# Designing a minibinder for Kluyveromyces KLLA0A02431p

Target sequence: MDIDWESAHHELLQFLIHEVKEYLSFDPNSTFYALALDIEFDHLRVSIALNTIAKHERILKQYYLGDETNSEEKFDIKYNTGDWEDGIFANKFLVDSETFDNFTRVASDEQVESVNAKFRATAWSVLKKFVDTNEYESIPKVRPFVAFVIDHDEEVEDALRLAKEAGTSEL

Starting binder: MTKEEALKEIIEEIKEEAKKSKDGKTITAKEAYFILRKARVNNEGPLYDIADELAKFLYENKEEFKKWLEEEYGIKVVD

Folding the sequences together gives this model.
Amino acid sequence: MDIDWESAHHELLQFLIHEVKEYLSFDPNSTFYALALDIEFDHLRVSIALNTIAKHERILKQYYLGDETNSEEKFDIKYNTGDWEDGIFANKFLVDSETFDNFTRVASDEQVESVNAKFRATAWSVLKKFVDTNEYESIPKVRPFVAFVIDHDEEVEDALRLAKEAGTSEL
Amino acid sequence: MTKEEALKEIIEEIKEEAKKSKDGKTITAKEAYFILRKARVNNEGPLYDIADELAKFLYENKEEFKKWLEEEYGIKVVD
Repeated sequence: MDIDWESAHHELLQFLIHEVKEYLSFDPNSTFYALALDIEFDHLRVSIALNTIAKHERILKQYYLGDETNSEEKFDIKYNTGDWEDGIFANKFLVDSETFDNFTRVASDEQVESVNAKFRATAWSVLKKFVDTNEYESIPKVRPFVAFVIDHDEEVEDALRLAKEAGTSEL
Repeated sequence: MTKEEALKEIIEEIKEEAKKSKDGKTITAKEAYFILRKARVNNEGPLYDIADELAKFLYENKEEFKKWLEEEYGIKVVD
């Protein structure tokens, strides 16, 4: 499997631009506190998610019925895309299923790790470019606003630290 | 599943939402988009393809989408 990462970067950036613009055209009254690229190595999937304070508060209310949670658990819920109410609104796979399945069947651990590292780097590079676009600027935001990349197995705290280093997080 | 079957399933979902309206056949563009978006996010193959094509159709050519949905399926789309 030989991925043209420059082409993947361009295609992924255009995907972000198009899908965010499309989404906002049908949801003109929401304001958002976070934008995430939810990535998964399986078939090199990139998902786009947005969340609002109101949706986050509804999820907290569901989780806290009869129970109290600590502030660390609340913070993890706030920035974990799996806990966002209908947060993911678009998916893109950078590679077709057959090509990816053939790769994983024969690839060494080193080859898998190399592809995953380039995939993650590409996702971050795209997000850094996206935050300079008019489409990013047009997202109605509640401050502080956070844009970040997160893998399903990654700790929220680590993803947010990387976003600050990338200059895409106001936290 | 075929693209024809996928289209039929998506149209039935739009029809079910339209039944909640006063006249039983009206849906907002936002409601239609939400159905298409959820289908696109939650599915692969023909359902994804049709949902994505219809979402892009609605976004890029809203008035033609409205005309098509009303003429072919009797569903009125409002803003």

All structures and binding effects here are computed estimates, untested by experiment.

## R40W

Is the R40W candidate predicted to bind more tightly or loosely than its parent, the starting binder? More loosely. Arg40, on binder helix 2, forms salt bridges with the target's Glu19 and Glu22. Tryptophan rests against Glu19 and Ala90 but cannot pair with a charge, which probably explains the loss.

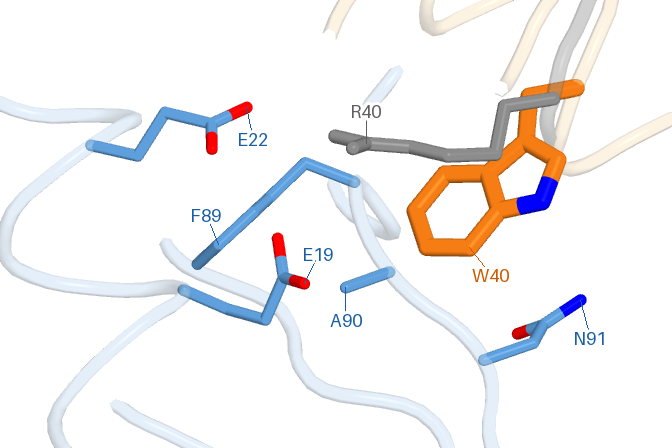
R40W beside target Glu19, Glu22 and Ala90, with the old side chain gray, the new orange and target residues blue. Here and below, any dashes link polar atoms that lie close in one sampled model; the text follows the consensus of the predictions, so the two can differ.

## Y59I

Should Y59I bind worse than the parent? Yes, far worse by prediction. Tyr59, on binder helix 3, lies against the target's His18, Glu22, Ser25 and Phe26. Isoleucine yields no reliable bound structure, so the missing flat ring is only a possible cause.

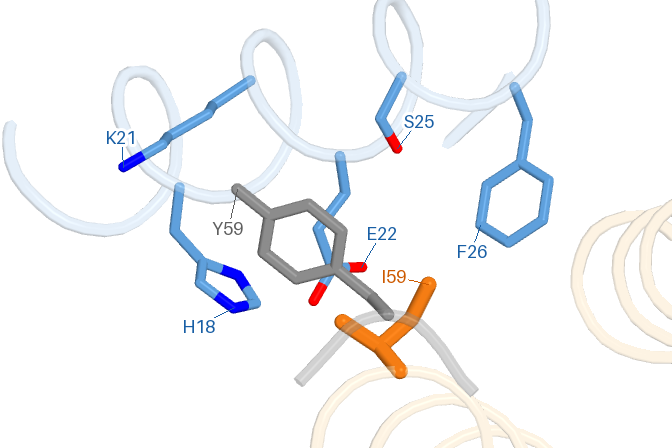
Y59I with target His18, Glu22, Ser25 and Phe26.

## K56R

Is K56R likely to reinforce the interaction? No, predicted binding stays about the same. Lys56 on binder helix 3 leans on target His18, whereas arginine only grazes target Glu22. The His18 contact appears dispensable here.

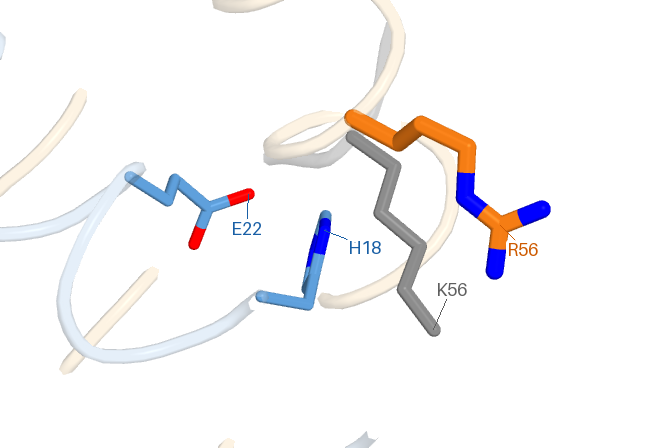
K56R near target His18 and Glu22.

## Y59F

Does Y59F tighten or loosen modeled binding? Seemingly neither. Phenylalanine keeps all four of tyrosine's target partners and adds Lys21, suggesting that the hydroxyl contributes little. The parent retains Tyr59.

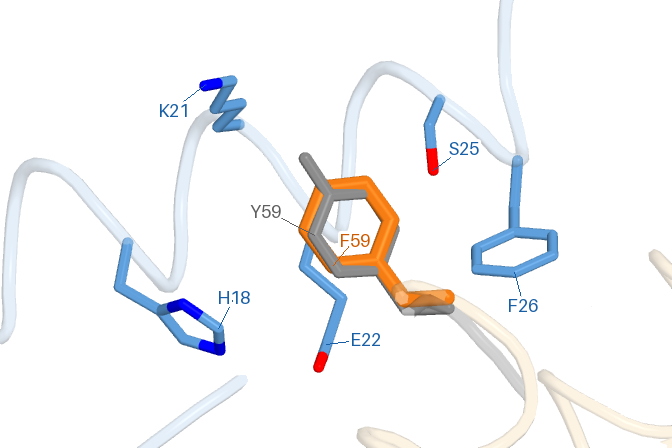
Y59F with target His18, Lys21, Glu22 and Phe26.

## Y59W

Does predicted binding drop with Y59W? Yes, steeply. Tryptophan reaches the same target residues as phenylalanine and even hydrogen-bonds to Ser25. These contacts do not explain the drop, though the larger double ring may fit awkwardly.

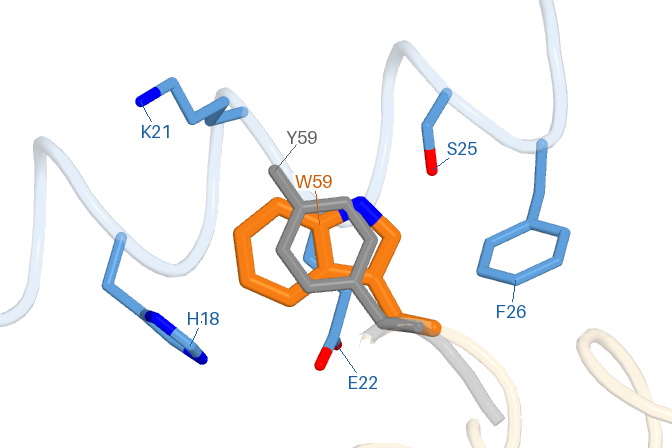
Y59W with target His18, Glu22, Ser25 and Phe26.

## Y48R

Would Y48R make a stronger or weaker candidate? Stronger, the prediction says. Tyr48 on binder helix 3 hardly reaches the target's Asn91. Arginine, long and rich in hydrogen-bond donors, engages Asn91's backbone and side chain and lies against Phe93 on the same strand.

The binder's Arg40 also gains a hydrogen bond to the target's Phe89 backbone, and its Lys56 a salt bridge to Glu19. This candidate becomes the parent.

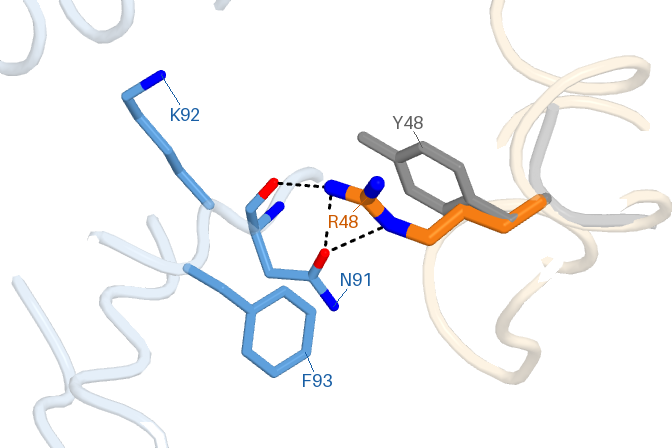
Y48R beside target Asn91 and Phe93.

## Y59Q

Against the new parent, is Y59Q a tighter or looser binder in the model? Much looser. Glutamine still meets target Glu22 and Phe26 but loses Ser25, and the new bonds from binder Arg40 and Lys56 vanish. A flexible polar chain seems a poor substitute for the ring.

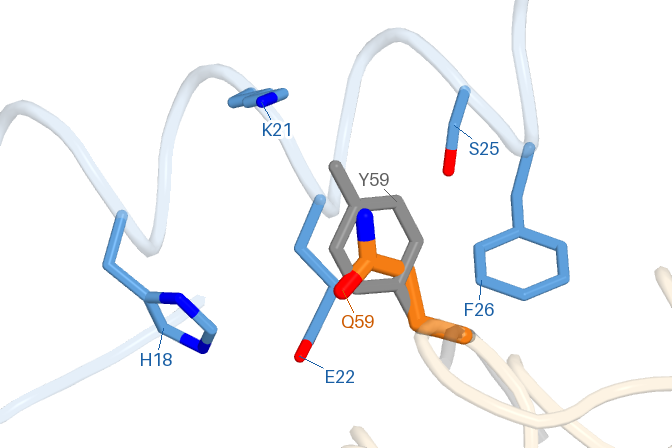
Y59Q with target Glu22, Ser25 and Phe26.

## V41A

Is V41A expected to bind worse than the parent? Yes, worse. Val41 on binder helix 2 sits against the target's hydrophobic Ile88 and Phe89. Alanine touches both too, but with two fewer carbons it presumably fills the space less well.

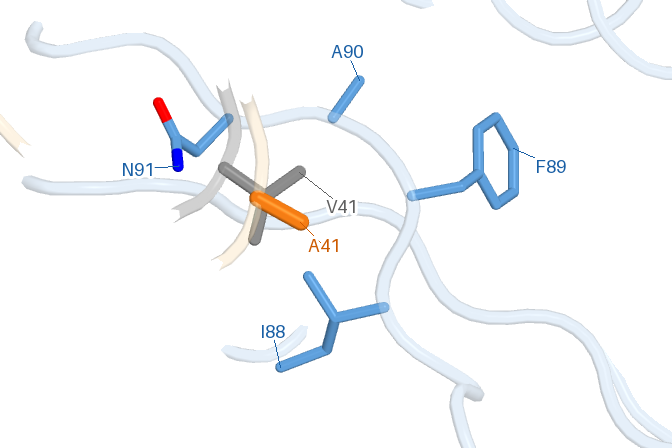
V41A against target Ile88 and Phe89.

## Y33L

Is Y33L likely to strengthen the interaction? No, it is predicted to undermine it badly. Tyr33 on binder helix 2 spans the target's Glu22, Tyr23 and Phe26 and hydrogen-bonds to Glu22. Leucine keeps only Phe26, apparently lacking the reach to cover this helical face.

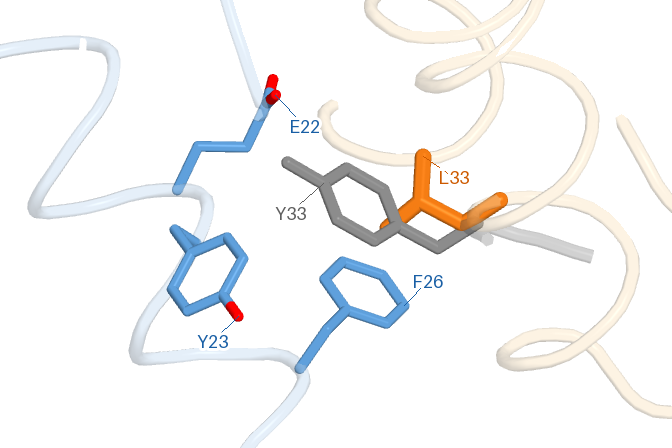
Y33L facing target Glu22, Tyr23 and Phe26.

## A55I

With A55I, is computed binding tightened or loosened? Tightened. Alanine on binder helix 3 only brushes target Glu22, while isoleucine settles against it, plausibly filling a gap beside its carbon chain.

Elsewhere, binder Phe34 gains contact with target Tyr23, and binder Arg37 hydrogen-bonds to the target's Asp86 backbone while approaching its like-charged Lys55. Binder Lys56 loses its contacts. The parent now carries Y48R+A55I.

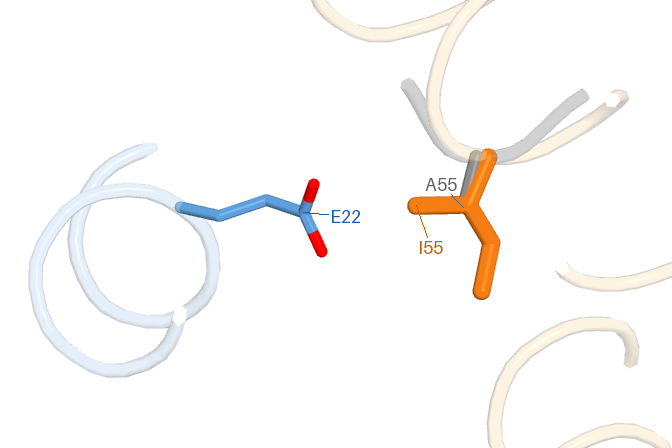
A55I next to target Glu22.

## V41E

Does V41E lower predicted binding? Yes, sharply. Valine contacts target Ile88 and Phe89, with a backbone hydrogen bond to Asn91. Glutamate makes its own hydrogen bonds to Asn91 but abandons Ile88, and binder Arg48 loses one bond to Asn91. Placing a charge on this hydrophobic patch probably costs more than the new bonds repay.

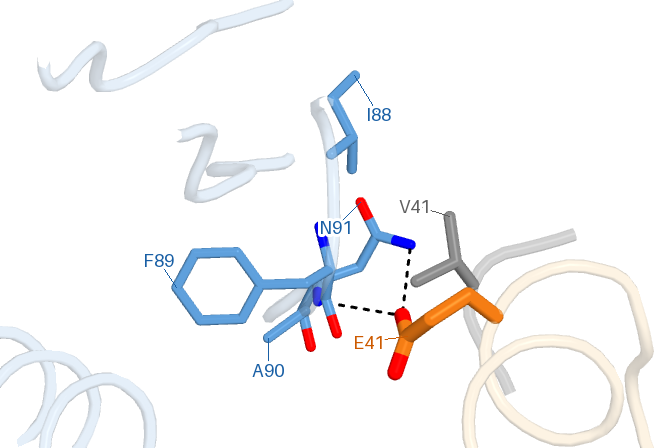
V41E with target Ile88, Phe89 and Asn91.

## Y59E

Would Y59E be a stronger or weaker candidate? Far weaker, as modeled. Like glutamine, glutamate keeps target Glu22 and Phe26 and loses Ser25. It also brings negative charge close to Glu22, although neutral glutamine's poor showing suggests that losing the ring is damaging enough.

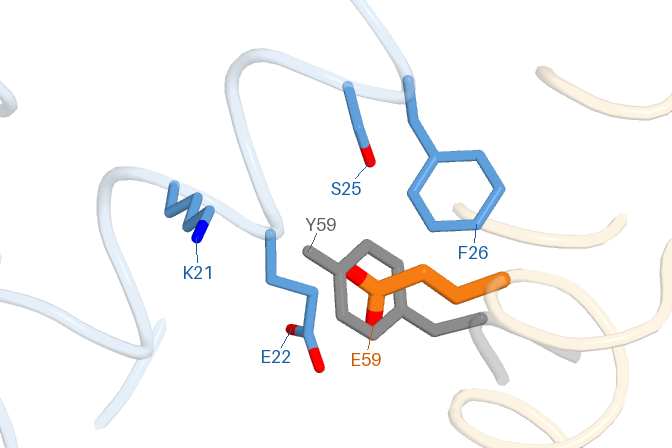
Y59E near target Glu22, Ser25 and Phe26.

## R48V

Is R48V predicted to bind more tightly or loosely than the parent? Neither; it roughly matches. Valine makes no lasting target contact, and the hydrogen bonds from binder positions 48 and 41 to target Asn91 disappear. Those bonds therefore seem optional in this parent, and the earlier gain may have owed something to removing tyrosine. Arg48 stays.

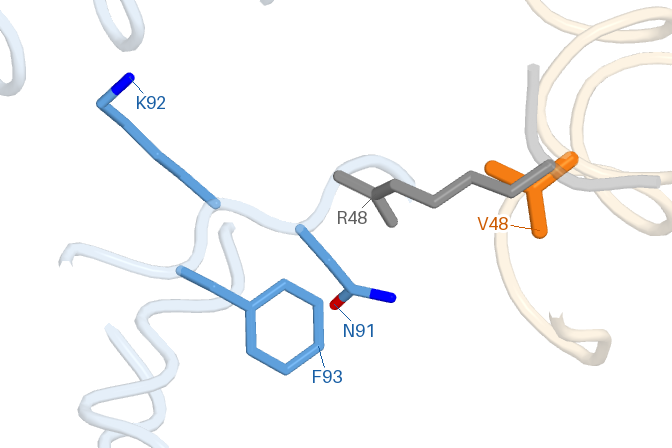
R48V beside target Asn91 and Phe93.

## V41W

Should V41W bind worse than the parent? Yes, much worse in the model. Tryptophan touches target Ile88 and Asn91 but loses Phe89, while binder Arg37 and Arg40 lose their hydrogen bonds to the target backbone. The bulky ring probably pushes this part of the helix out of position.

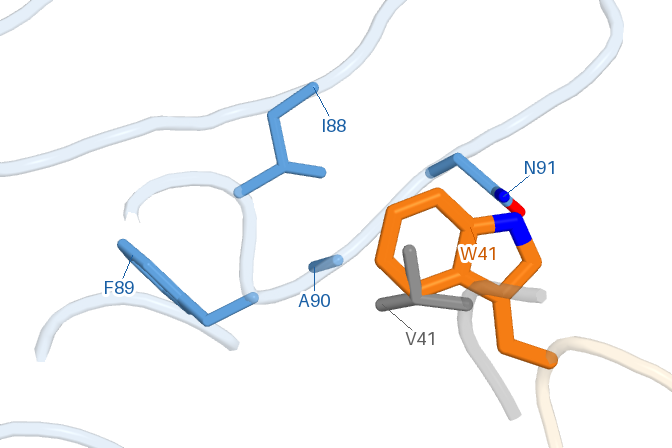
V41W with target Ile88, Phe89 and Asn91.

## R37E

Is R37E likely to reinforce the interaction? No, predicted binding is severely weakened. Arg37 on binder helix 2 rests on target Phe89 and bonds to the Asp86 backbone, but lies near the target's positive Lys55. Glutamate removes that repulsion and keeps only the Phe89 contact. An acid may be unwelcome beside an aromatic ring and near Asp86.

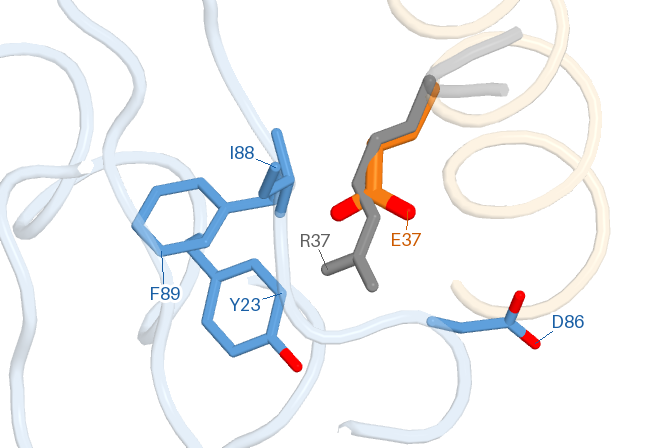
R37E near target Asp86 and Phe89.

## R37V

Does R37V tighten or loosen binding? It tightens it, by prediction. Like glutamate, valine keeps target Phe89, gives up the Asp86 bond and ends the repulsion with Lys55. The contrast suggests that a compact, uncharged side chain suits this spot.

Binder Ala29, Tyr33 and Lys38 gain contacts with target Phe26, Glu22 and Asp86, respectively, though binder Arg40 and Ile55 let go of Glu22. The swap joins the parent.

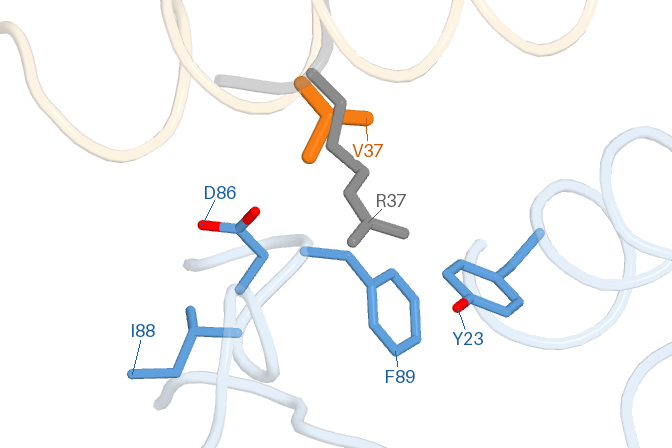
R37V near target Asp86 and Phe89.

## R40V

Does computed binding fall with R40V? Yes, a long way. In this parent, Arg40 pairs with target Glu19 and hydrogen-bonds to the Phe89 backbone. Valine's side chain can do neither, and the candidate has no dependable bound model. Together with R40W, this points to a need for arginine's charge and hydrogen bonding.

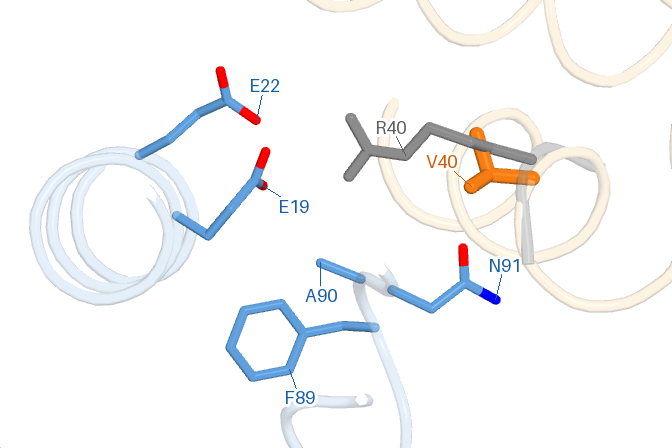
R40V laid onto the parent's pose, with target Glu19, Glu22 and Phe89.

## Y33L in the Val37 parent

Would Y33L now make a stronger or weaker candidate? Far weaker again, the model indicates. Leucine keeps target Phe26 but loses Glu22 and Tyr23, and a new contact from binder Lys62 to Phe26 does not compensate. Tyr33 has no hydrogen bond to Glu22 in this parent, so the ring's breadth is probably what matters.

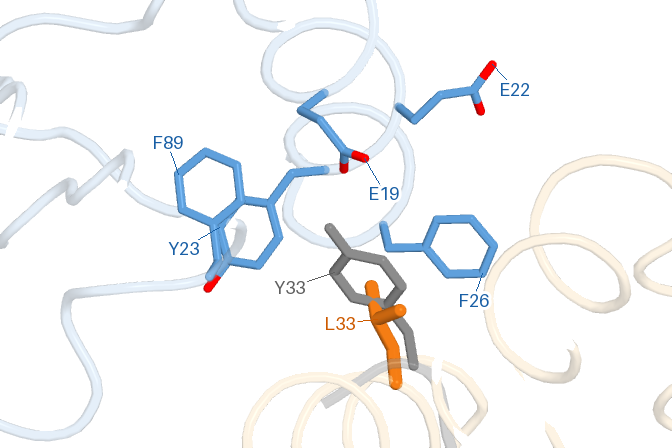
Y33L with target Glu22, Tyr23 and Phe26.

## What the target wants

The best design carries R37V+Y48R+A55I. It is predicted to bind far better than the starting binder, with a confidently modeled interface.

Its sequence: MTKEEALKEIIEEIKEEAKKSKDGKTITAKEAYFILVKARVNNEGPLRDIADELIKFLYENKEEFKKWLEEEYGIKVVD

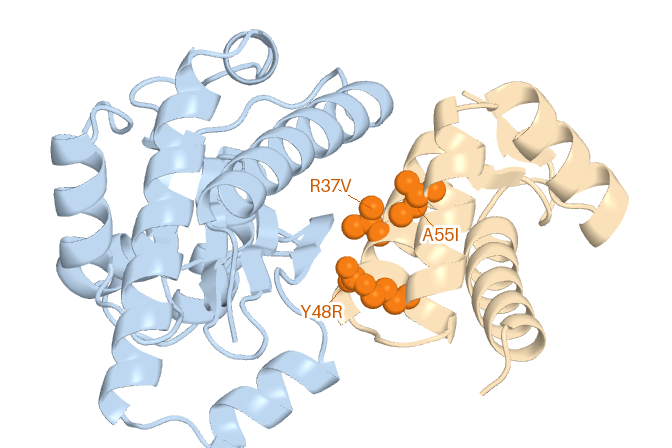
The whole final complex, with the target pale blue, the binder pale orange and the side chains changed by R37V+Y48R+A55I as orange spheres.

The predictions favor aromatic rings against the target's helix around Glu22 and Phe26: tyrosine at binder position 33, and tyrosine or phenylalanine at 59. Against the target's Ile88 and Phe89, they favor compact hydrophobic side chains, with valine at binder positions 37 and 41. Between these patches, binder Arg40 links the target's Glu19 and Phe89 backbone. Binder Lys30 and Lys38 form salt bridges with target Asp27 and Asp86, though neither was varied.

Isoleucine is preferred to alanine at binder position 55, even though its Glu22 contact does not persist. Position 48 accepts arginine or valine, and 56 lysine or arginine.

The predictions argue against glutamate at binder positions 37, 41 and 59, tryptophan at 40, 41 and 59, shrinking Val41, and replacing Tyr33, Arg40 or Tyr59 with the aliphatic residues tried. Extra hydrogen bonds do not appear to rescue a side chain of unsuitable size or charge.